# Side-chain preferences at an antibody interface with methylthioribose kinase

A glutamate on a helix of methylthioribose kinase, from Bacillaceae, marks the point where both chains of an antibody Fv meet this target. The site extends from that helix across a loop to strands bearing histidine, leucine and arginine. All structures and outcomes here are computed rather than measured, so each statement about binding is a prediction drawn from a modelled interface.

Target sequence: MIQRFILLGEGYTDLYELFEIARTNQRRLLRLVQLDTVISGQKKSSLVVILQPAEPGKLMPLYLSLEGVYPPEEKETERYQLFEQLSHELDAPIHRLEVKPSADFNELELYFQYVIGVLRLNRFIPPLQ

Starting antibody: VH: QVQLVQSGAEVKKPGASVKVSCKASGYDITLLYMHWVRQAPGQGLEWMGRIDPLQGETKYAPRLQDRVTMTRDTSTSTVYMELSSLRSEDTAVYYCARLGNPDRGEGDYWGQGTTVTVSS VL: DVVMTQSPLSLPVTLGQPASISCKSSQSLKFTPGKNGLNWFQQRPGQSPRRLIYEASNRASGVPDRFSGSGSGTDFTLKISRVEAEDVGVYYCMQLFKKPYTFGQGTRLEIK

The two are predicted to dock like this:
Amino acid sequence: MIQRFILLGEGYTDLYELFEIARTNQRRLLRLVQLDTVISGQKKSSLVVILQPAEPGKLMPLYLSLEGVYPPEEKETERYQLFEQLSHELDAPIHRLEVKPSADFNELELYFQYVIGVLRLNRFIPPLQ
Amino acid sequence: QVQLVQSGAEVKKPGASVKVSCKASGYDITLLYMHWVRQAPGQGLEWMGRIDPLQGETKYAPRLQDRVTMTRDTSTSTVYMELSSLRSEDTAVYYCARLGNPDRGEGDYWGQGTTVTVSS
Amino acid sequence: DVVMTQSPLSLPVTLGQPASISCKSSQSLKFTPGKNGLNWFQQRPGQSPRRLIYEASNRASGVPDRFSGSGSGTDFTLKISRVEAEDVGVYYCMQLFKKPYTFGQGTRLEIK
């Protein structure tokens, strides 16, 4: 099984695309994830939709909106309310995790490897076999 | 088969506490909320709260939040509801429930209920 | 808190006849266009509740097509087109829109 981030575009349209991926693939939905971090000096959260593989033993996609949202502790936003509505609609918990800023990494791929490792340690995704 | 099996009936005195267990089988309990609902004799249903079994995050009904505690043990696929400072009006059947989303192919599953009797 | 009010609270029905139960919420349950956080549950005597209807109008899996839900916003209705003996029990509406989640008082359906 391959576990790989699939980075969506930038801006708020990637957020609606992320949510549509969850709705369209509801039967494969594994988790809704909120990665609490620092983005451009601000406390923000990247959002992840994790799906089960379409075929056993194949790709487990982790769809990522890296720019994300302000968490509710920082300020109330419509973007976060839409994420909460998605969670209610799908009856799927929002699972939160603190991670290092992506800016601490020289390459985005190293950041993705780091985040996948943290997700495995916290049982958000299965370990490698 | 998804199954929720609750602990047995309890008789308690006012002021005591009760802890009801709900053991899940047939699915990974870390994927979905577990709800607790109670029903006093001859009365309707009352939502007590819910727990995220993965991270232990809880939300409680405000009128109970000072007395209710929900916990879990993922290694045994079990969630718990503890109600303290029991009163006669807490006499009820207590249910755990997984309220899935049918559009995700998930049905509802309810425990068999646990009768808690509070008598002086 | 969102208050859910059912009527009638007692509903005697002749076998084979239709039944209708009203549920009104103190706030709109509409969270997106076409989606309402309103559910209907059935509790047969001596059993745990089961969900019949989700999102106001969608039948849950395994629920007979004689059950239907309708309504939007604050006014909702559960209908049974032809009551059968197995339909005896108490019916609850429940909002899953705003915490704390709340149930209606229940409607006891009985055969005359």

Antibody residues carry the prefix HC (heavy chain) or LC (light chain) and are numbered sequentially along each chain; unprefixed residues belong to the target. Each design is built on the best so far, called the reference, and compared with it.

In the first reference, HC T30 hydrogen-bonds to R31, HC L31 rests against L30, and CDR-H2 gathers around H95. HC R104 reaches the backbone of L29 and L90, while LC F31 and LC K35 meet the helical glutamate, E89.

## The H95 patch and the D91 loop

The first design combines HC L54V and HC G105D. According to the structural model, the pair greatly decreases binding. In the reference, HC L54 lies against H95 and F124, while HC G105 only grazes R27. The shorter valine may fail to reach the rings, and aspartate may restrict a flexible loop, but the variant cannot be placed reliably enough to check either idea.

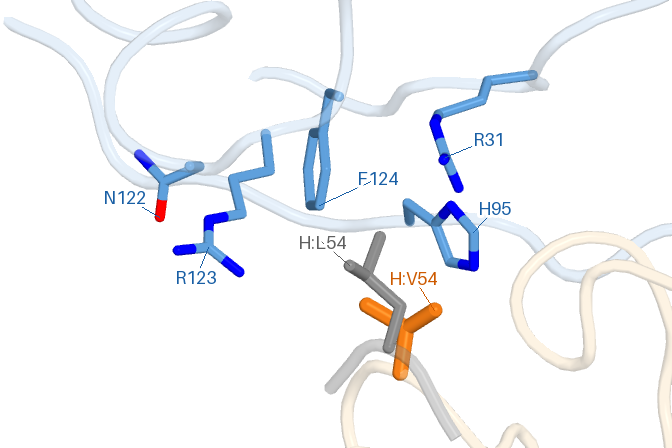
HC L54V beside R31, H95, R123 and F124, with the old side chain gray, the new one orange and target residues blue. Each close-up shows one of several predicted models, with close polar atoms joined by dashes; some don't hold up in repeat predictions, and the text doesn't count them.

The next design pairs HC L32F with HC L54S, which basically pushes predicted binding far downward. No dependable complex emerges. Serine would offer H95 and F124 little nonpolar surface, and phenylalanine may crowd D91 and P93, which HC L32 merely brushes. Both replacements of HC L54 are consistent with a need for leucine's reach, although neither is tested alone.

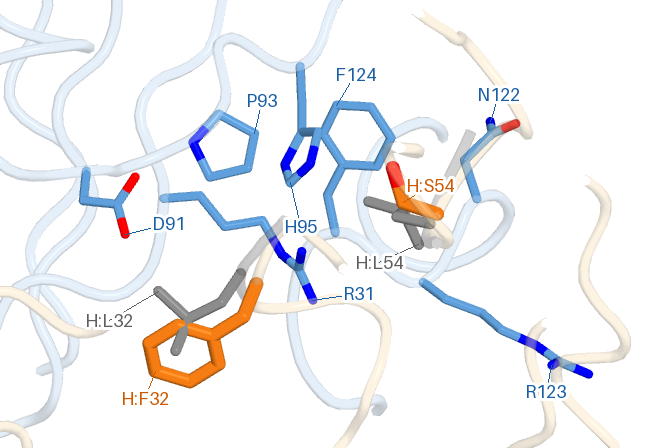
HC L54S and HC L32F laid onto the earlier pose, with D91, P93, H95 and F124.

With HC Q55L and HC G100T, the predicted grip is much looser than before. The original glutamine lies against H95 and F124 and hydrogen-bonds to the R96 backbone, a bond that a leucine side chain cannot make. Threonine adds bulk where HC G100 skims D91. Either could matter, as the variant's placement is uncertain.

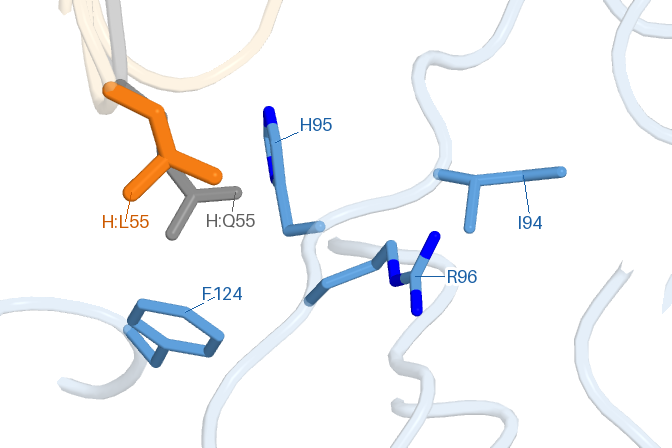
HC Q55L near I94, H95, R96 and F124.

Introducing HC L99N and LC Y101S sharply decreases binding in the model. HC L99 makes only marginal contact with D91, as does LC Y101 with H88, and the variant has no trustworthy bound arrangement. Such faint contacts do not explain the loss; these larger side chains may instead support the antibody's own loops.

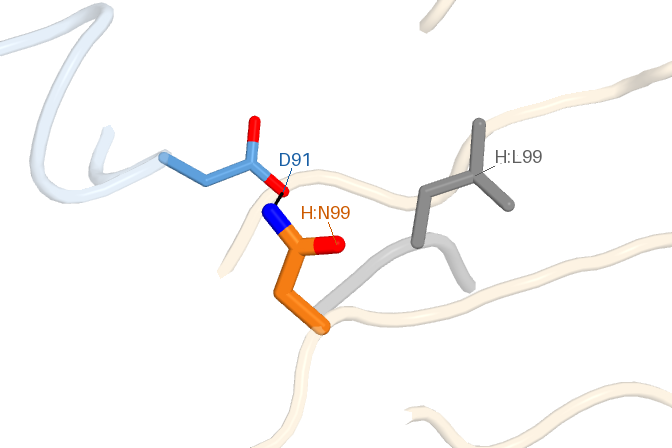
HC L99N next to D91.

## The helix face around E89

The single edit LC P33S pushes predicted binding far upward. Proline has no persistent target contact, whereas serine donates a hydrogen bond to E89. The surrounding loop also settles differently: LC F31 gains packing against Q85 and H88, and LC T32 against L82, while LC K35 stops packing against E89. A small hydroxyl suits a carboxylate, and removing the proline ring may free CDR-L1 to follow the helix. This design becomes the reference.

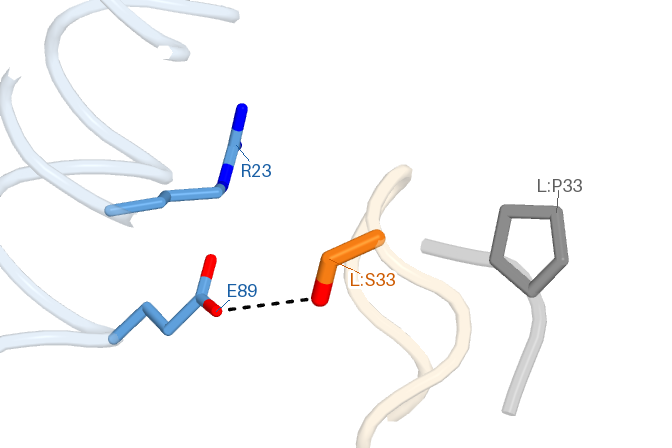
LC P33S with R23 and E89, the old binder laid onto the new pose.

The variant carrying HC D103K and HC G105S has a predicted grip about as tight as before. Aspartate lightly touches Q26 and R27, and the lysine replacing it lies against Q26. Neither residue at HC 105 engages the target steadily, though HC R104 gains packing with L90 and A92. Tolerance of a charge reversal suggests that HC 103 is peripheral. Neither edit is kept.

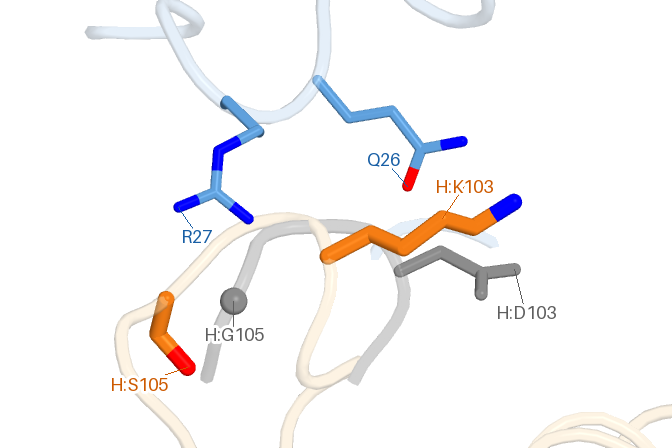
HC D103K and HC G105S beside Q26 and R27.

According to the model, HC L99H together with LC F31N greatly decreases binding. The phenylalanine ring spans Q85, H88 and E89 in the reference, a surface that a small amide would struggle to cover. However, the design also replaces the leucine near D91 and yields no reliable complex, so the loss cannot be assigned to the ring alone.

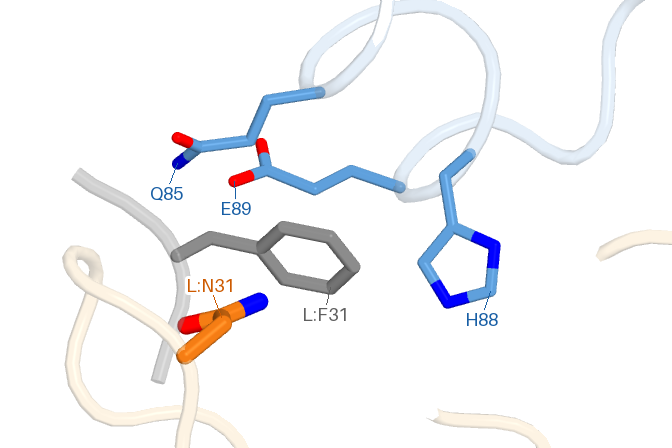
LC F31N with Q85, H88 and E89.

## The H95 strand and the flanking polar contacts

Combining HC Q55L with HC D103E pushes predicted binding downward. Leucine stays against H95 but gives up F124 and the hydrogen bond to the R96 backbone. Glutamate, like aspartate, only brushes Q26 and R27. HC R104 gains a bond to the D91 backbone and packing with A92, apparently without making up the difference.

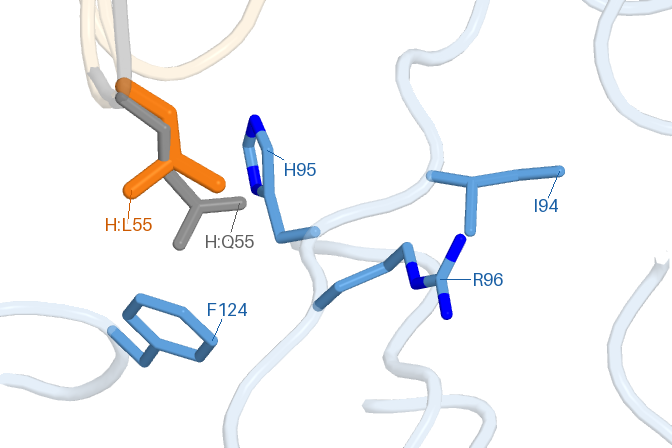
HC Q55L alongside I94, H95, R96 and F124.

With HC D103E and LC S33N, the modelled grip is looser than the reference's. Asparagine still hydrogen-bonds to E89, as serine does, and the glutamate now rests against Q26. The contacts therefore offer no clear cause. Serine's smaller size may fit better, but the edits are not separated.

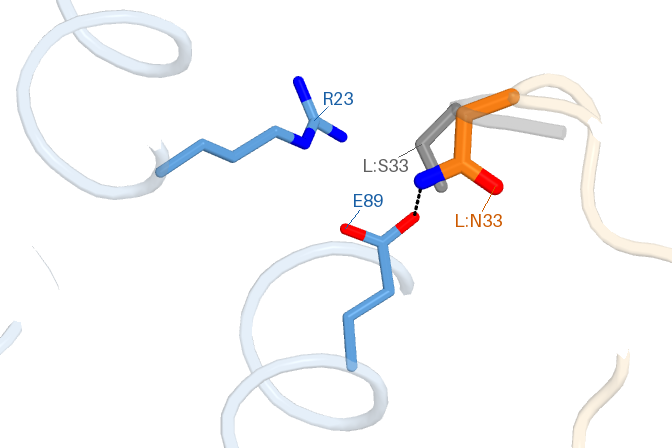
LC S33N near R23 and E89.

HC Q55L on its own decreases computed binding. Leucine again keeps H95 while losing F124 and the R96 bond, and HC R104 picks up A92. This edit is thus sufficient for a loss. An exposed strand backbone offers polar groups, so the likely advantage of glutamine is an amide that can pair with them.

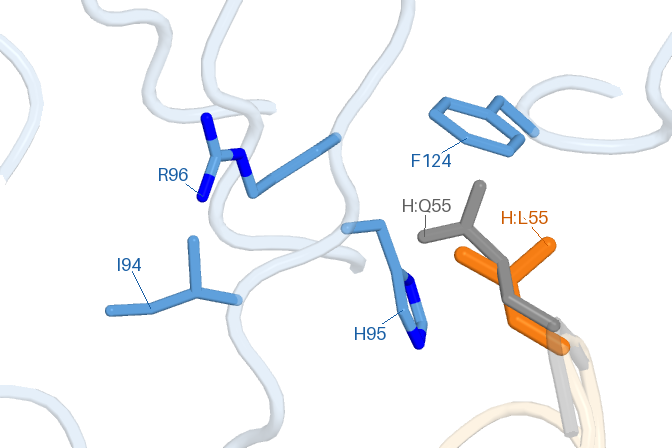
HC Q55L with I94, H95, R96 and F124.

HC L31W and HC D52T together send predicted binding steeply downward. Tryptophan retains leucine's contact with L30, and threonine retains aspartate's packing with P93, but the hydrogen bond to H95 disappears. New contacts from HC L54 to R123 and HC D103 to Q26 do not compensate. The missing bond is a plausible cause, as is the bulk of tryptophan.

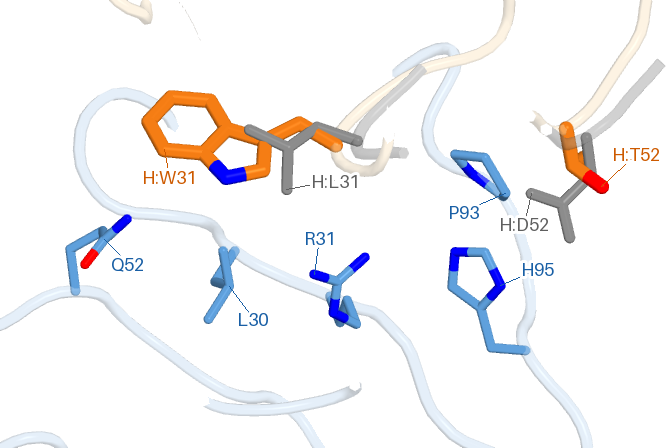
HC L31W and HC D52T among L30, R31, Q52, P93 and H95.

## CDR-H3 between Q26 and E89

The design with HC N101V and HC P102S has a tighter predicted grip than before. Asparagine only skirts Q26, E89 and L90, and valine likewise just grazes E89. Serine, replacing a proline with no lasting contact, hydrogen-bonds to Q26 and the E89 backbone. H88 gains bonds from the backbones of LC L96 and LC F97 and packing from LC Y101, while LC T32 leaves L82. Serine's bridge between helices may explain the gain, though valine could contribute by shaping the loop. Both edits join LC P33S in the reference.

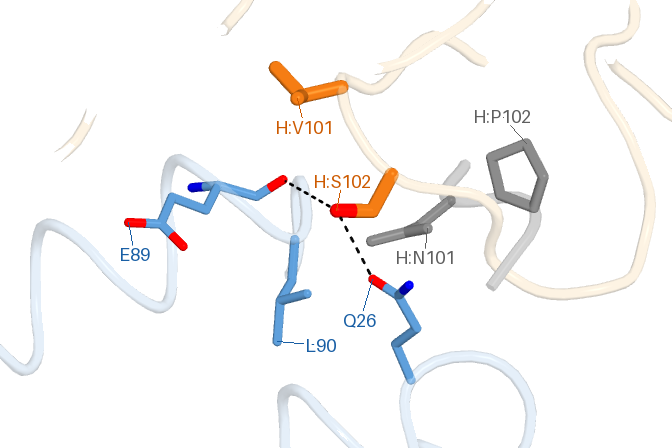
HC N101V and HC P102S with Q26, E89 and L90, the old binder laid onto the new pose.

In the structural model, HC D103Q leaves binding essentially unaffected. A salt bridge with R27 gives way to a backbone-to-backbone hydrogen bond with the same residue. HC S102 also loses its bonds to Q26 and E89, and HC R104 its bond to L29, which cautions against treating any of these as indispensable. The reference keeps aspartate.

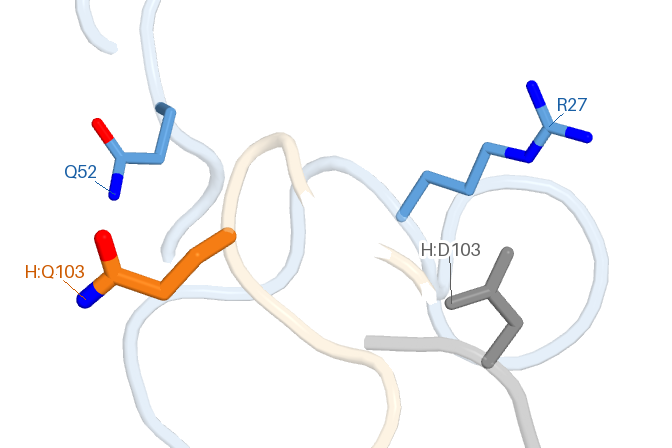
HC D103Q with R27 and Q52, the old binder laid onto the new pose.

## The strand surface and the H88 edge

Pairing HC L31I with LC K99D pushes predicted binding upward. Isoleucine keeps L30 but lets go of R31, which HC L54 now contacts. Lysine's packing and hydrogen bond with H88 dwindle to a glancing touch from aspartate, and the backbone bonds from LC L96 and LC F97 also go. Meanwhile HC Q55 gains packing with F124, and LC T32 shifts its packing from Q85 to L82. Since both edited residues lose contacts, the benefit may lie in how the whole antibody sits. Both edits pass into the reference.

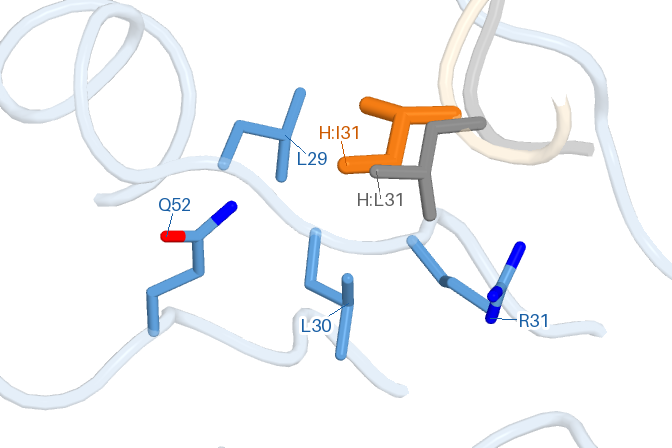
HC L31I beside L29, L30, R31 and Q52.

With HC I31L and HC Q55L, the expected grip is looser than before. Either isomer at HC 31 lies against L30. Leucine at HC 55 this time keeps both H95 and F124 but still lacks the R96 bond, and HC R104 loses its packing with Q26. The missing backbone bond is common to the HC Q55L variants, making it the likeliest explanation; the effect of the reversion remains unresolved.

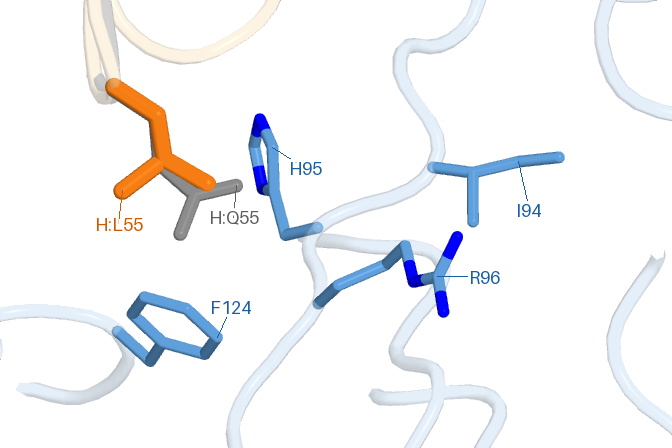
HC Q55L shown with I94, H95, R96 and F124.

According to the model, LC K35N with LC Y101R leaves binding about the same. Asparagine hydrogen-bonds to E89, where lysine only brushes Q26 and E89. Arginine trades tyrosine's packing and hydrogen bond at H88 for a salt bridge with D91, while LC E55 comes close to the like-charged E89. These gains and costs may cancel, and the reference stands.

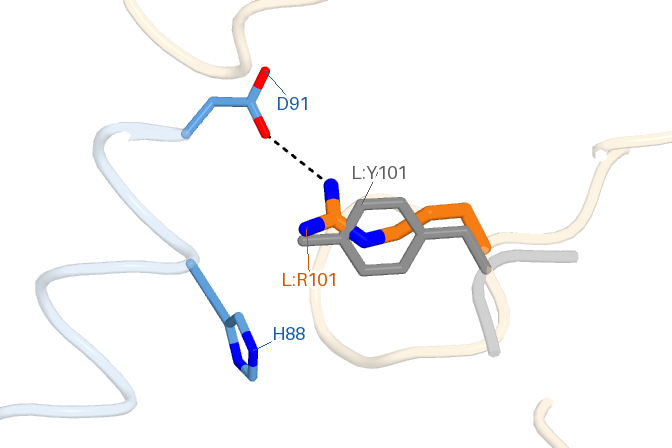
LC Y101R with H88 and D91.

## The interface as a whole

The best design overall carries HC L31I, HC N101V, HC P102S, LC P33S and LC K99D. It is predicted to bind far better than the start, and its interface is modelled with confidence.

Final antibody: VH: QVQLVQSGAEVKKPGASVKVSCKASGYDITILYMHWVRQAPGQGLEWMGRIDPLQGETKYAPRLQDRVTMTRDTSTSTVYMELSSLRSEDTAVYYCARLGVSDRGEGDYWGQGTTVTVSS VL: DVVMTQSPLSLPVTLGQPASISCKSSQSLKFTSGKNGLNWFQQRPGQSPRRLIYEASNRASGVPDRFSGSGSGTDFTLKISRVEAEDVGVYYCMQLFKDPYTFGQGTRLEIK

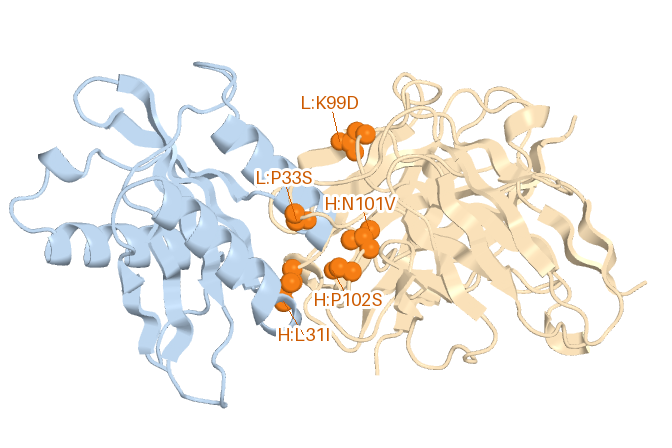
The final complex, with the target pale blue, the binder pale orange and side chains that differ from the start as orange spheres.

Along the E89 helix, the predictions favor a small hydrogen-bond donor over proline at LC 33, the clearest single-edit preference. Beside it, the favored design keeps the aromatic LC F31 across Q85, H88 and E89. In CDR-H3, valine and serine at HC 101 and HC 102 are preferred as a pair, facing E89 and Q26. HC I31 and LC D99 are likewise supported only together.

Around H95, the predictions favor aspartate at HC 52 to bond with the histidine, leucine at HC 54 to cover it and F124, and glutamine at HC 55 to reach the R96 backbone. HC T30 at R31, HC Y33 and HC H35 at the D91 loop, and HC R104 at the L29 and L90 backbones also carry the modelled interface, although alternatives are untested.

HC 103 has the most apparent freedom, and LC 35 and LC 101 tolerate a joint change. The predictions argue directly against leucine at HC 55. On the weaker evidence of paired edits, they also discourage shortening HC L54, making HC L99 or LC F31 polar, and combining a bulky HC 31 with the loss of the HC 52 carboxylate.